Changes to a minibinder against a Caulobacter DUF2141 protein

The target was a DUF2141 domain-containing protein from Caulobacter.

Target sequence: MTLSKTLLAGLALAVLAAAPAARAQEALGDLTLSFPGLATKSGKVMIAVYDSAQGWAAGKAVRVAMAPASDSEPSAKIPALPTGTYAVRVFQDVDGDGKMSKNPFGLPTEPYGFSRDAMGQMGPPTFDDAAFEVKAGANAQTLHLK

Starting binder sequence: MEFKLILISPEEFDDPEEYIFTKKEIPEILEIIEEFYEETKEVGGFYIVRNKKTGKVLKDLSALNALDSEWQKFKKFVKNL

Modelled complex:
Amino acid sequence: MTLSKTLLAGLALAVLAAAPAARAQEALGDLTLSFPGLATKSGKVMIAVYDSAQGWAAGKAVRVAMAPASDSEPSAKIPALPTGTYAVRVFQDVDGDGKMSKNPFGLPTEPYGFSRDAMGQMGPPTFDDAAFEVKAGANAQTLHLK
Amino acid sequence: MEFKLILISPEEFDDPEEYIFTKKEIPEILEIIEEFYEETKEVGGFYIVRNKKTGKVLKDLSALNALDSEWQKFKKFVKNL
């Protein structure tokens, strides 16, 4: 009984103090992503947005979205991003399994891309290679999948 | 008939959660998708229901831009599998 009361009190106070006050006053940007020139109209463009090099390396996105590949101008809108630096990964989920298909060498076998059309030397680009700024108001990025 | 539910979140974009189920587990599956919706509604989540044997996508939903009516239709689809 005494252990439960201590845990509840500590957790409740920490959660209330951290969440609402820290974020209520940040300026927000809306990001529109466009994917012209898809080689196939099958499936959906799966989108992950990252706000740090650490998250980029660990696969820990801050937002996910999708765009139907069948649209003549595939696009997705990601609202209410705090202003700052972001990078985006996309892949076209042609077979609908929700995963980026890879061969045994770890190379993607479905179309994919990165913000700023970034390219790596011996693998995916770094966060800094793909990074762009989100400012308050409207922001736009065009990505080409290969 | 077996189905597969795939849930994609920001934290598991590269390694989505998967659940294999039959009609018997639909009540549990509905609880899982409700909890996932509440956890991800402000950051985005993607839902895929497939026939497990054939791999055919039966229904999907992207919650980030979804209307409440689209969410309710998705839940009704799962309920009536």
């Amino acid at each position: 009984m005494t252990l439960s009361k201590t845990l509840l009190a500590g957790l409740a106070l920490a959660v209330l103090a951290a969440a609402p006050a820290a974020r209520a006053q940040e300026a927000l940007g809306d990001l529109t992503l466009s994917f012209p020139g898809l080689a196939t109209k099958s499936g959906k463009v799966m989108i992950a947005v990252y706000d740090s090099a650490q998250g980029w390396a660990a696969g820990k996105a801050v937002r996910v979205a999708m765009a139907p590949a069948s649209d003549s101008e595939p696009s997705a809108k990601i609202p209410a991003l705090p202003t700052g630096t972001y990078a985006v990964r996309v892949f076209q989920d042609v077979d609908g399994d929700g995963k980026m298909s890879k061969n045994p060498f770890g190379l993607p076998t479905e179309p994919y891309g990165f913000s700023r059309d970034a390219m790596g030397q011996m693998g995916p680009p770094t966060f800094d290679d793909a990074a762009f700024e989100v400012k308050a108001g409207a922001n736009a990025q065009t990505l080409h999948l290969k | 008939m077996e189905f597969k539910l795939i849930l994609i979140s920001p934290e598991e974009f590269d390694d989505p959660e998967e659940y294999i189920f039959t009609k018997k587990e639909i009540p549990e599956i509905l609880e899982i998708i409700e909890e996932f919706y509440e956890e991800t509604k402000e950051v985005g989540g993607f839902y895929i229901v497939r026939n497990k044997k054939t791999g055919k996508v039966l229904k999907d939903l992207s919650a980030l831009n979804a209307l409440d009516s689209e969410w309710q239709k998705f839940k009704k689809f799962v309920k009536n599998l």

All structures and outcomes here were computed predictions, and none was confirmed by experiment.

Predicted binding after Glu11His was worse than that of the starting design, which served as the baseline. Glu11 sat in a binder loop and only grazed the target's Gly59, Lys60 and Ala61. With histidine there, the binder could not be placed reliably on the target. Losing a negative charge near Lys60 may have mattered, although such light contact gave little to go on.

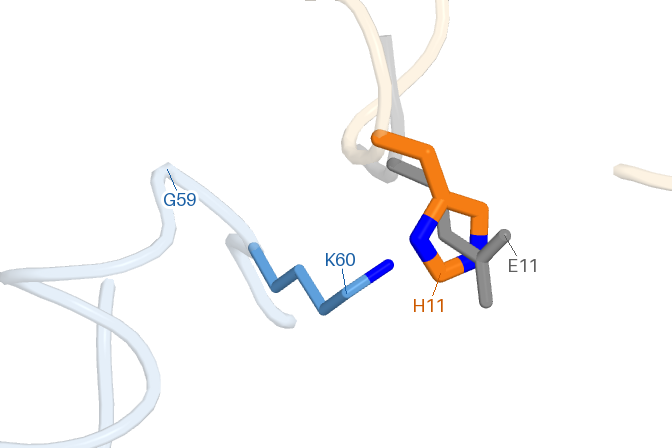
Glu11His is shown near target Gly59 and Lys60, with the old side chain in gray, the new one in orange and the target's residues in blue. Here and below, any dashes link polar atoms that lie close in one sampled model; the text counts only contacts that most of the models share.

With Glu11Gly installed, the design was predicted to be an inferior binder. The light contact with the target loop again gave way to an uncertain pose. Histidine and glycine have little in common, but both remove the carboxylate, which suggested that the acid was useful beside target Lys60. Glycine may also have loosened the binder loop.

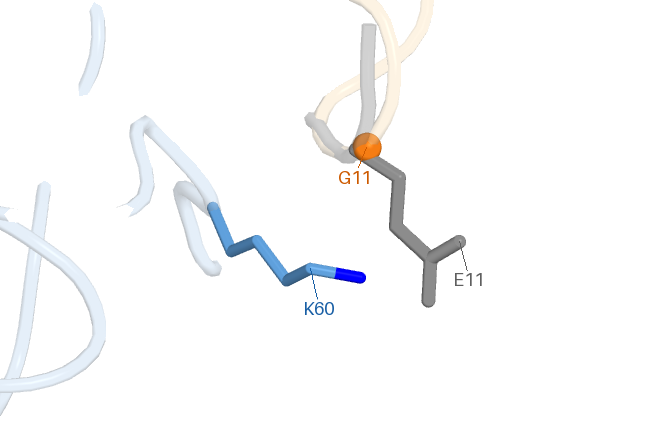
Glu11Gly is shown with target Lys60.

With Phe13Tyr in place, modelled binding fell. Phe13, in the same binder loop, lay against Met46, Ile47, Ala48, Val64 and Phe91, a nonpolar patch on the target's strands. The mutant had no dependable pose. Tyrosine adds only a hydroxyl, so a likely cost was bringing a polar group onto a surface with little to offer it in hydrogen bonds.

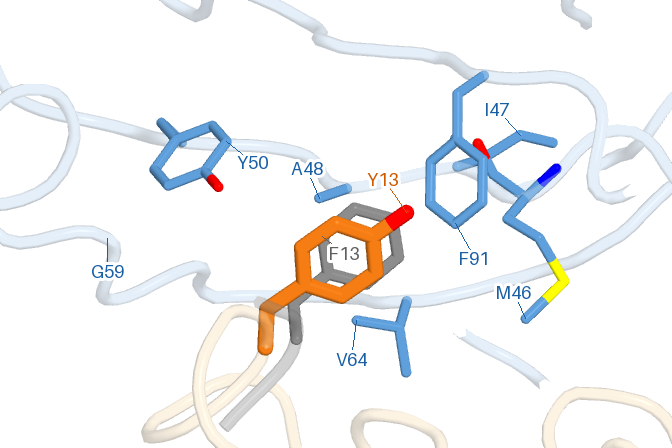
Phe13Tyr is shown among target Met46, Ile47, Ala48, Val64 and Phe91.

Swapping in Phe13His gave a far weaker binder in the prediction. Where phenylalanine had covered the target's nonpolar patch, histidine yielded no trustworthy placement. Its smaller, more polar ring was probably a poor match for those hydrophobic side chains. The starting design remained the baseline.

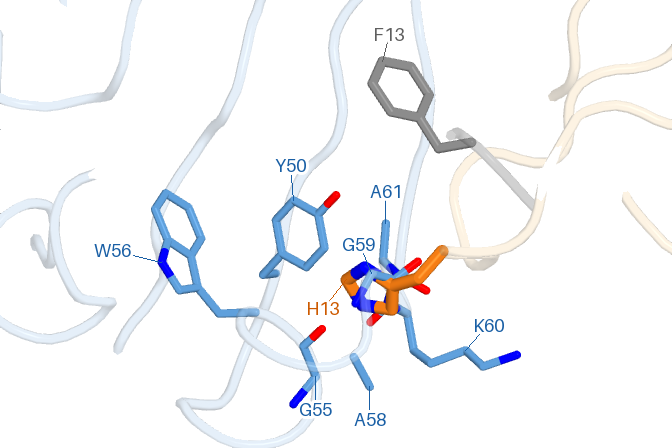
The Phe13His mutant is laid onto the earlier design's pose, near target Tyr50, Trp56, Gly59 and Ala61.

Computed binding after Tyr47Phe was far better than that of the baseline. Position 47, in the binder's third strand, made no consistent contact with the target before or after, so the contacts did not explain the gain. Removing the hydroxyl may have improved the binder's own packing next to Phe46, which did meet the target. This mutant became the baseline.

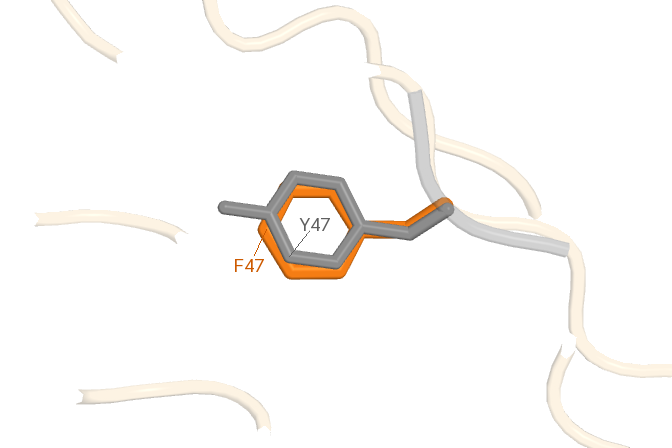
Tyr47Phe is shown with no target residue close enough to be drawn.

With Phe13Leu installed, the design was expected to be a far inferior binder. Of the target patch that phenylalanine had covered, leucine retained only Val64. Elsewhere, binder Ile6 lost its packing against target Asp97, as did binder Arg50 against target Gly96, while binder Phe46 left target Lys44 and picked up Val64 and Ala65. Being hydrophobic was evidently not enough at position 13, and leucine's particular shape may have shifted how the binder sat.

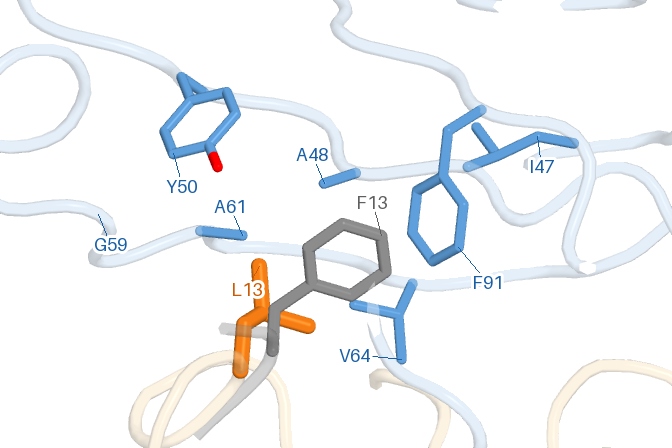
Phe13Leu is shown among target Ile47, Ala48, Tyr50, Val64 and Phe91.

With Phe46Leu in place, predicted binding rose. From the binder's third strand, phenylalanine had rested on target Lys44, Met46 and Met66, whereas leucine settled along Val64, Ala65 and Met66. Binder Ile8 also reached target Gly98, binder Arg50 formed a hydrogen bond to the backbone of target Asp95, and binder Asp60 met target Met66. The smaller aliphatic side chain seemed to let the surfaces fit more closely. The change joined Tyr47Phe in the baseline.

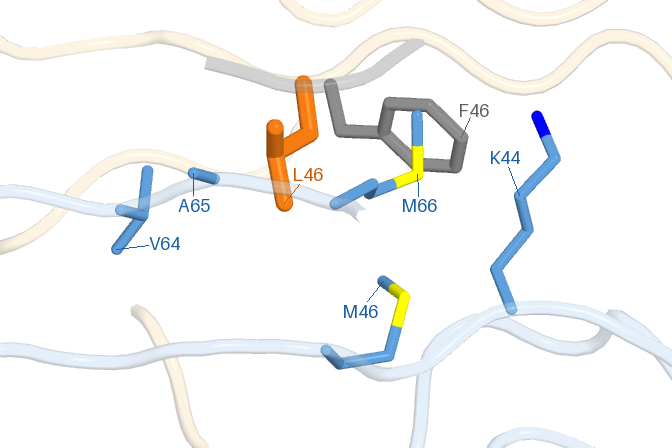
Phe46Leu is shown with target Lys44, Met46, Val64, Ala65 and Met66.

Swapping in Glu18Thr left the design binding much like the baseline in the prediction. Glu18, in the binder's second strand, had formed a salt bridge with target Lys99, and threonine made no lasting contact. The bridge apparently contributed little, as is common where water competes for charged groups. The change was not kept.

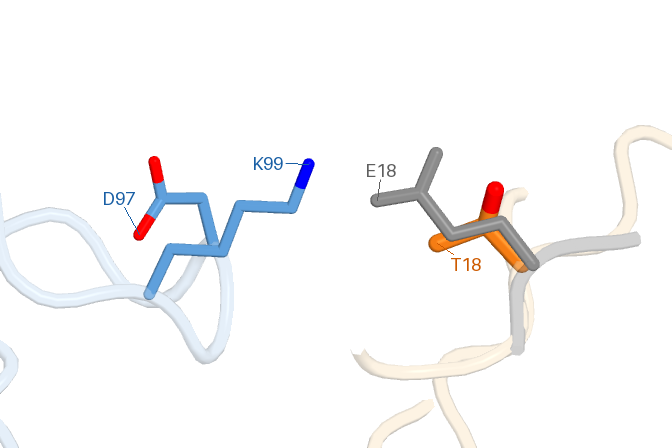
Glu18Thr is shown near target Asp97 and Lys99.

Modelled binding after Val43Thr was on par with that of the baseline. Val43, in the binder's first helix, leaned on target Arg63 and shared a backbone hydrogen bond with target Val64. Threonine lost the packing but preserved the bond, which does not involve the side chain. The contact with Arg63 therefore looked dispensable, and the baseline kept valine.

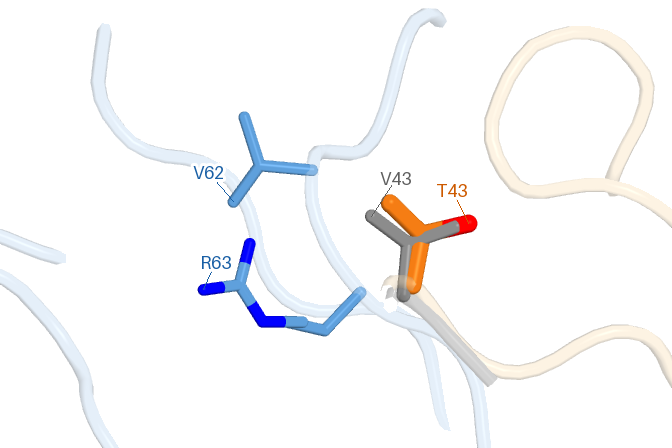
Val43Thr is shown beside target Val62 and Arg63.

With Glu42Gln installed, the design was predicted to be an equivalent binder. Both side chains at this position in the binder's first helix only brushed target Arg63, so the charge seemed to matter little. A salt bridge appeared between binder Glu11 and target Lys60 without a clear overall benefit, and the change was not carried forward.

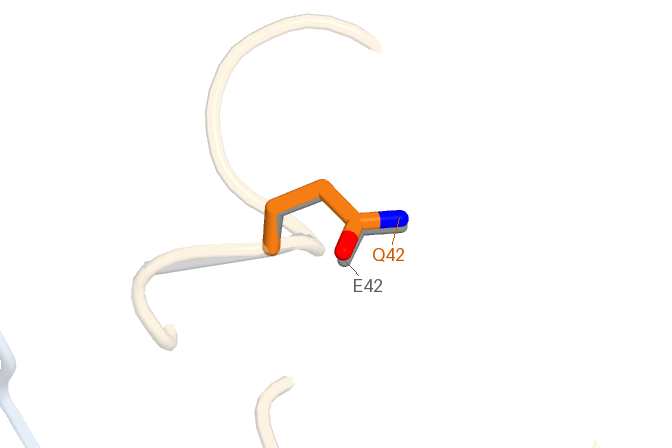
Glu42Gln is shown with the old binder laid onto the new pose and no target residue near enough to draw.

With Leu46Tyr in place, computed binding fell sharply. Tyrosine traded leucine's contacts with target Val64 and Ala65 for Lys44 and Met46 while keeping Met66, the arrangement phenylalanine had adopted earlier. Binder Ile8 came away from target Gly98, and binder Asp60 from target Met66. This reversal supported the inference that an aromatic ring at position 46 hindered the closer fit, with the hydroxyl perhaps adding a penalty of its own.

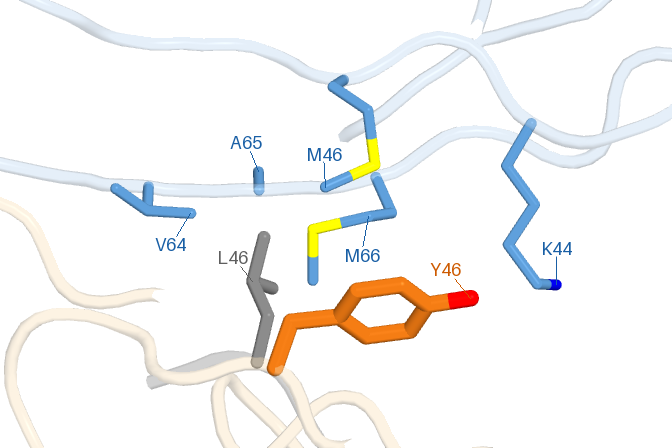
Leu46Tyr is shown with target Lys44, Met46, Val64, Ala65 and Met66.

Swapping in Phe13Trp produced a weaker predicted binder. Tryptophan lay against the same target residues as phenylalanine, namely Met46, Ile47, Ala48, Val64 and Phe91, so the contacts alone did not account for the decline. The larger ring may have fitted the patch less comfortably.

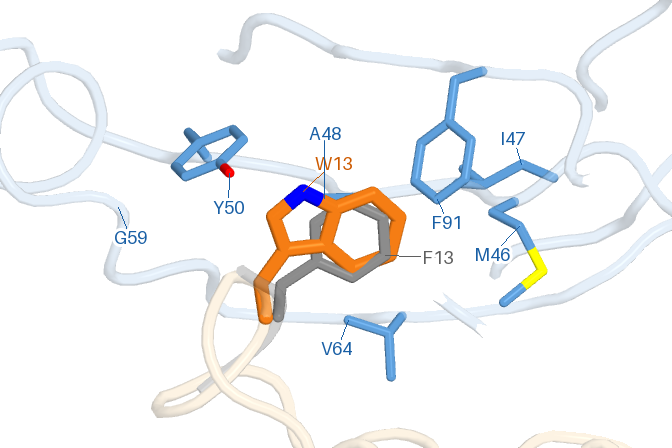
Phe13Trp is shown among target Met46, Ile47, Ala48, Val64 and Phe91.

Expected binding after Leu61Gln was worse than that of the baseline. In the binder's fourth strand, leucine and glutamine alike made only glancing contact with target Met66, leaving no visible loss to explain the result. A polar amide may have been less welcome beside the methionine, or may have disturbed packing within the binder.

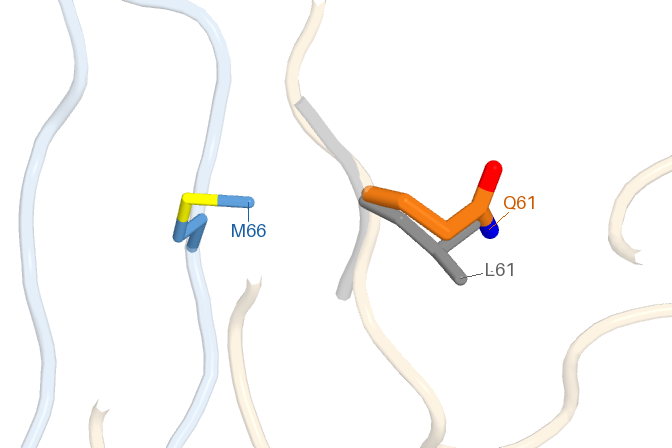
Leu61Gln is shown beside target Met66.

With Phe13Val installed, the design was modelled as a roughly equivalent binder. Valine gave up the target's nonpolar patch and rested on target Gly59 instead. The contacts did not explain why this was tolerated when leucine had been so costly, though valine's branching close to the backbone might have suited the binder loop. An aromatic ring was thus not essential at position 13 in these predictions. The baseline retained phenylalanine.

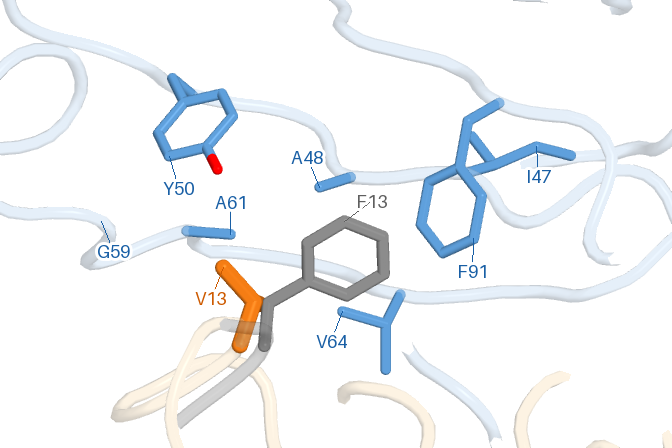
Phe13Val is shown with target Ile47, Ala48, Gly59, Val64 and Phe91.

With Glu18Asp in place, predicted binding stayed level. The shorter acid in the binder's second strand still formed the salt bridge with target Lys99. Since neither shortening the side chain nor removing its charge had made a clear difference, this position appeared permissive. Glutamate stayed in the baseline.

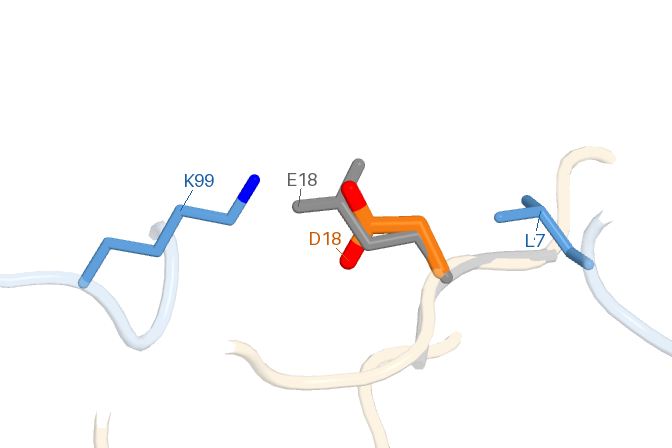
Glu18Asp is shown near target Leu7 and Lys99, with the old binder laid onto the new pose.

Swapping in Glu12Asn made the design a stronger binder in the prediction. Position 12 lay in the binder loop between Glu11 and Phe13, and neither side chain held a persistent contact with the target, so any explanation was indirect. Asparagine readily adopts turn conformations and may have steadied the loop that presented those neighbours. The change was added to the baseline.

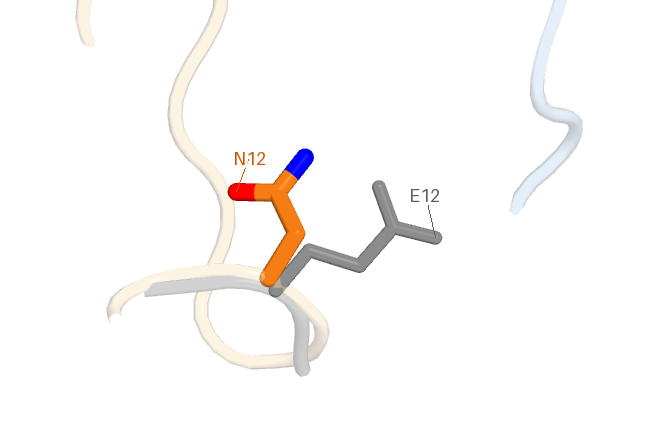
Glu12Asn is shown with no target residue close enough to appear.

Computed binding after Tyr19Phe was on par with that of the new baseline. Tyrosine, in the binder's second strand, had no regular partner on the target, whereas phenylalanine met target Leu3. That hydrophobic contact near the target's N terminus seemed to add little, and the change was not retained.

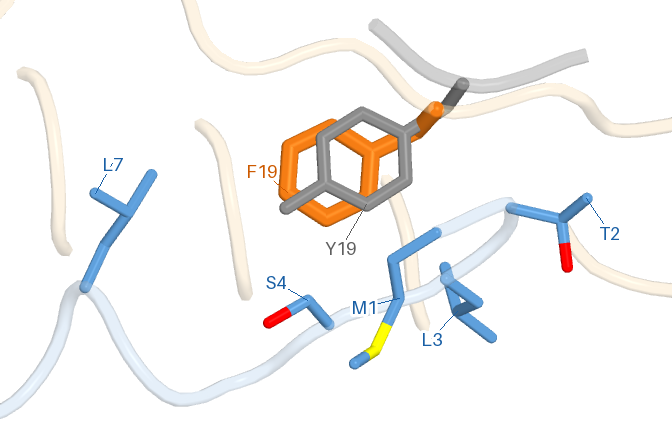
Tyr19Phe is shown near target Met1, Thr2, Leu3, Ser4 and Leu7.

With Ile32Val installed, the design was expected to be an equivalent binder. Neither residue engaged the target consistently from this position in the binder's first helix. The helix apparently tolerated a slightly smaller nonpolar side chain, and the baseline kept isoleucine.

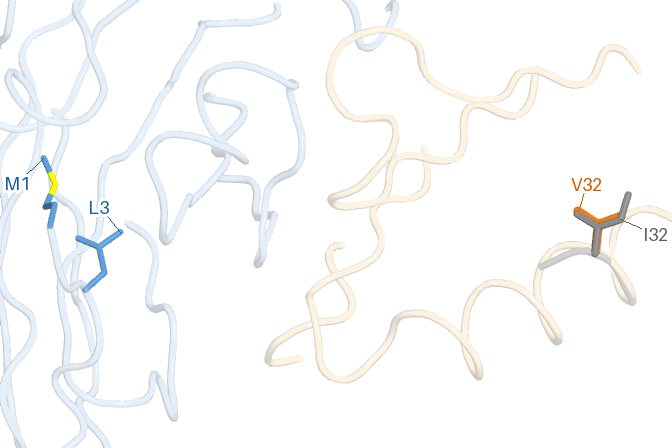
Ile32Val is shown with target Met1 and Leu3.

With Glu17Asn in place, modelled binding stayed level. This position in the binder's second strand had no stable target contact as either the acid or the amide, consistent with its charge playing little part at the interface. The change was left out.

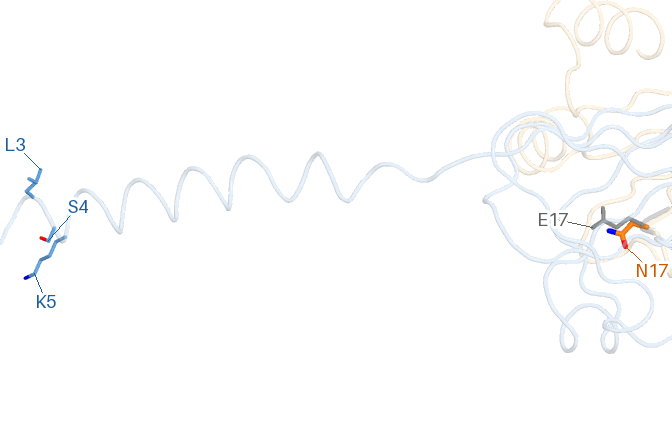
Glu17Asn is shown near target Leu3, Ser4 and Lys5.

The best design overall carried Glu12Asn + Phe46Leu + Tyr47Phe. It was predicted to bind far better than the starting design, and its interface was modelled with confidence.

Final binder sequence: MEFKLILISPENFDDPEEYIFTKKEIPEILEIIEEFYEETKEVGGLFIVRNKKTGKVLKDLSALNALDSEWQKFKKFVKNL

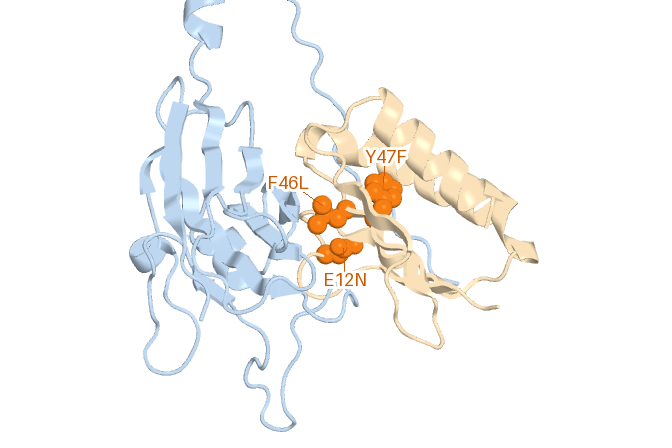
The whole final complex is shown with the target in pale blue, the binder in pale orange and the side chains of Glu12Asn + Phe46Leu + Tyr47Phe as orange spheres.

The predictions favored a binder that laid well-fitted nonpolar side chains across the target's strands. Binder Phe13 covered target Met46, Ile47, Ala48, Val64 and Phe91, binder Leu46 followed target Val64 to Met66, and binder Pro10 lay along target Ala61 to Val64. Backbone hydrogen bonds joined binder Pro10 and Val43 to target Ala61 and Val64, respectively. Around these, binder Arg50 bonded to the backbone of target Asp95 and Gly96, binder Asp60 paired with target Lys44, and binder Leu64 met target Ile78 and Pro79. Binder positions 10, 50, 60 and 64 were never varied, so their side-chain preferences remained untested.

Among the binder positions that were varied, the predictions favored leucine over an aromatic ring at 46, leucine over glutamine at 61, and glutamate over histidine or glycine at 11, where the final design formed a salt bridge with target Lys60. At 13 they favored phenylalanine, with valine about equal, and argued against tyrosine, tryptophan and especially histidine and leucine. Positions 17, 18, 19, 32, 42 and 43 tolerated the changes tried without gaining from them. The predictions also favored phenylalanine at 47 and asparagine at 12, each without a steady target contact of its own but next in the chain to a residue that carried the interface.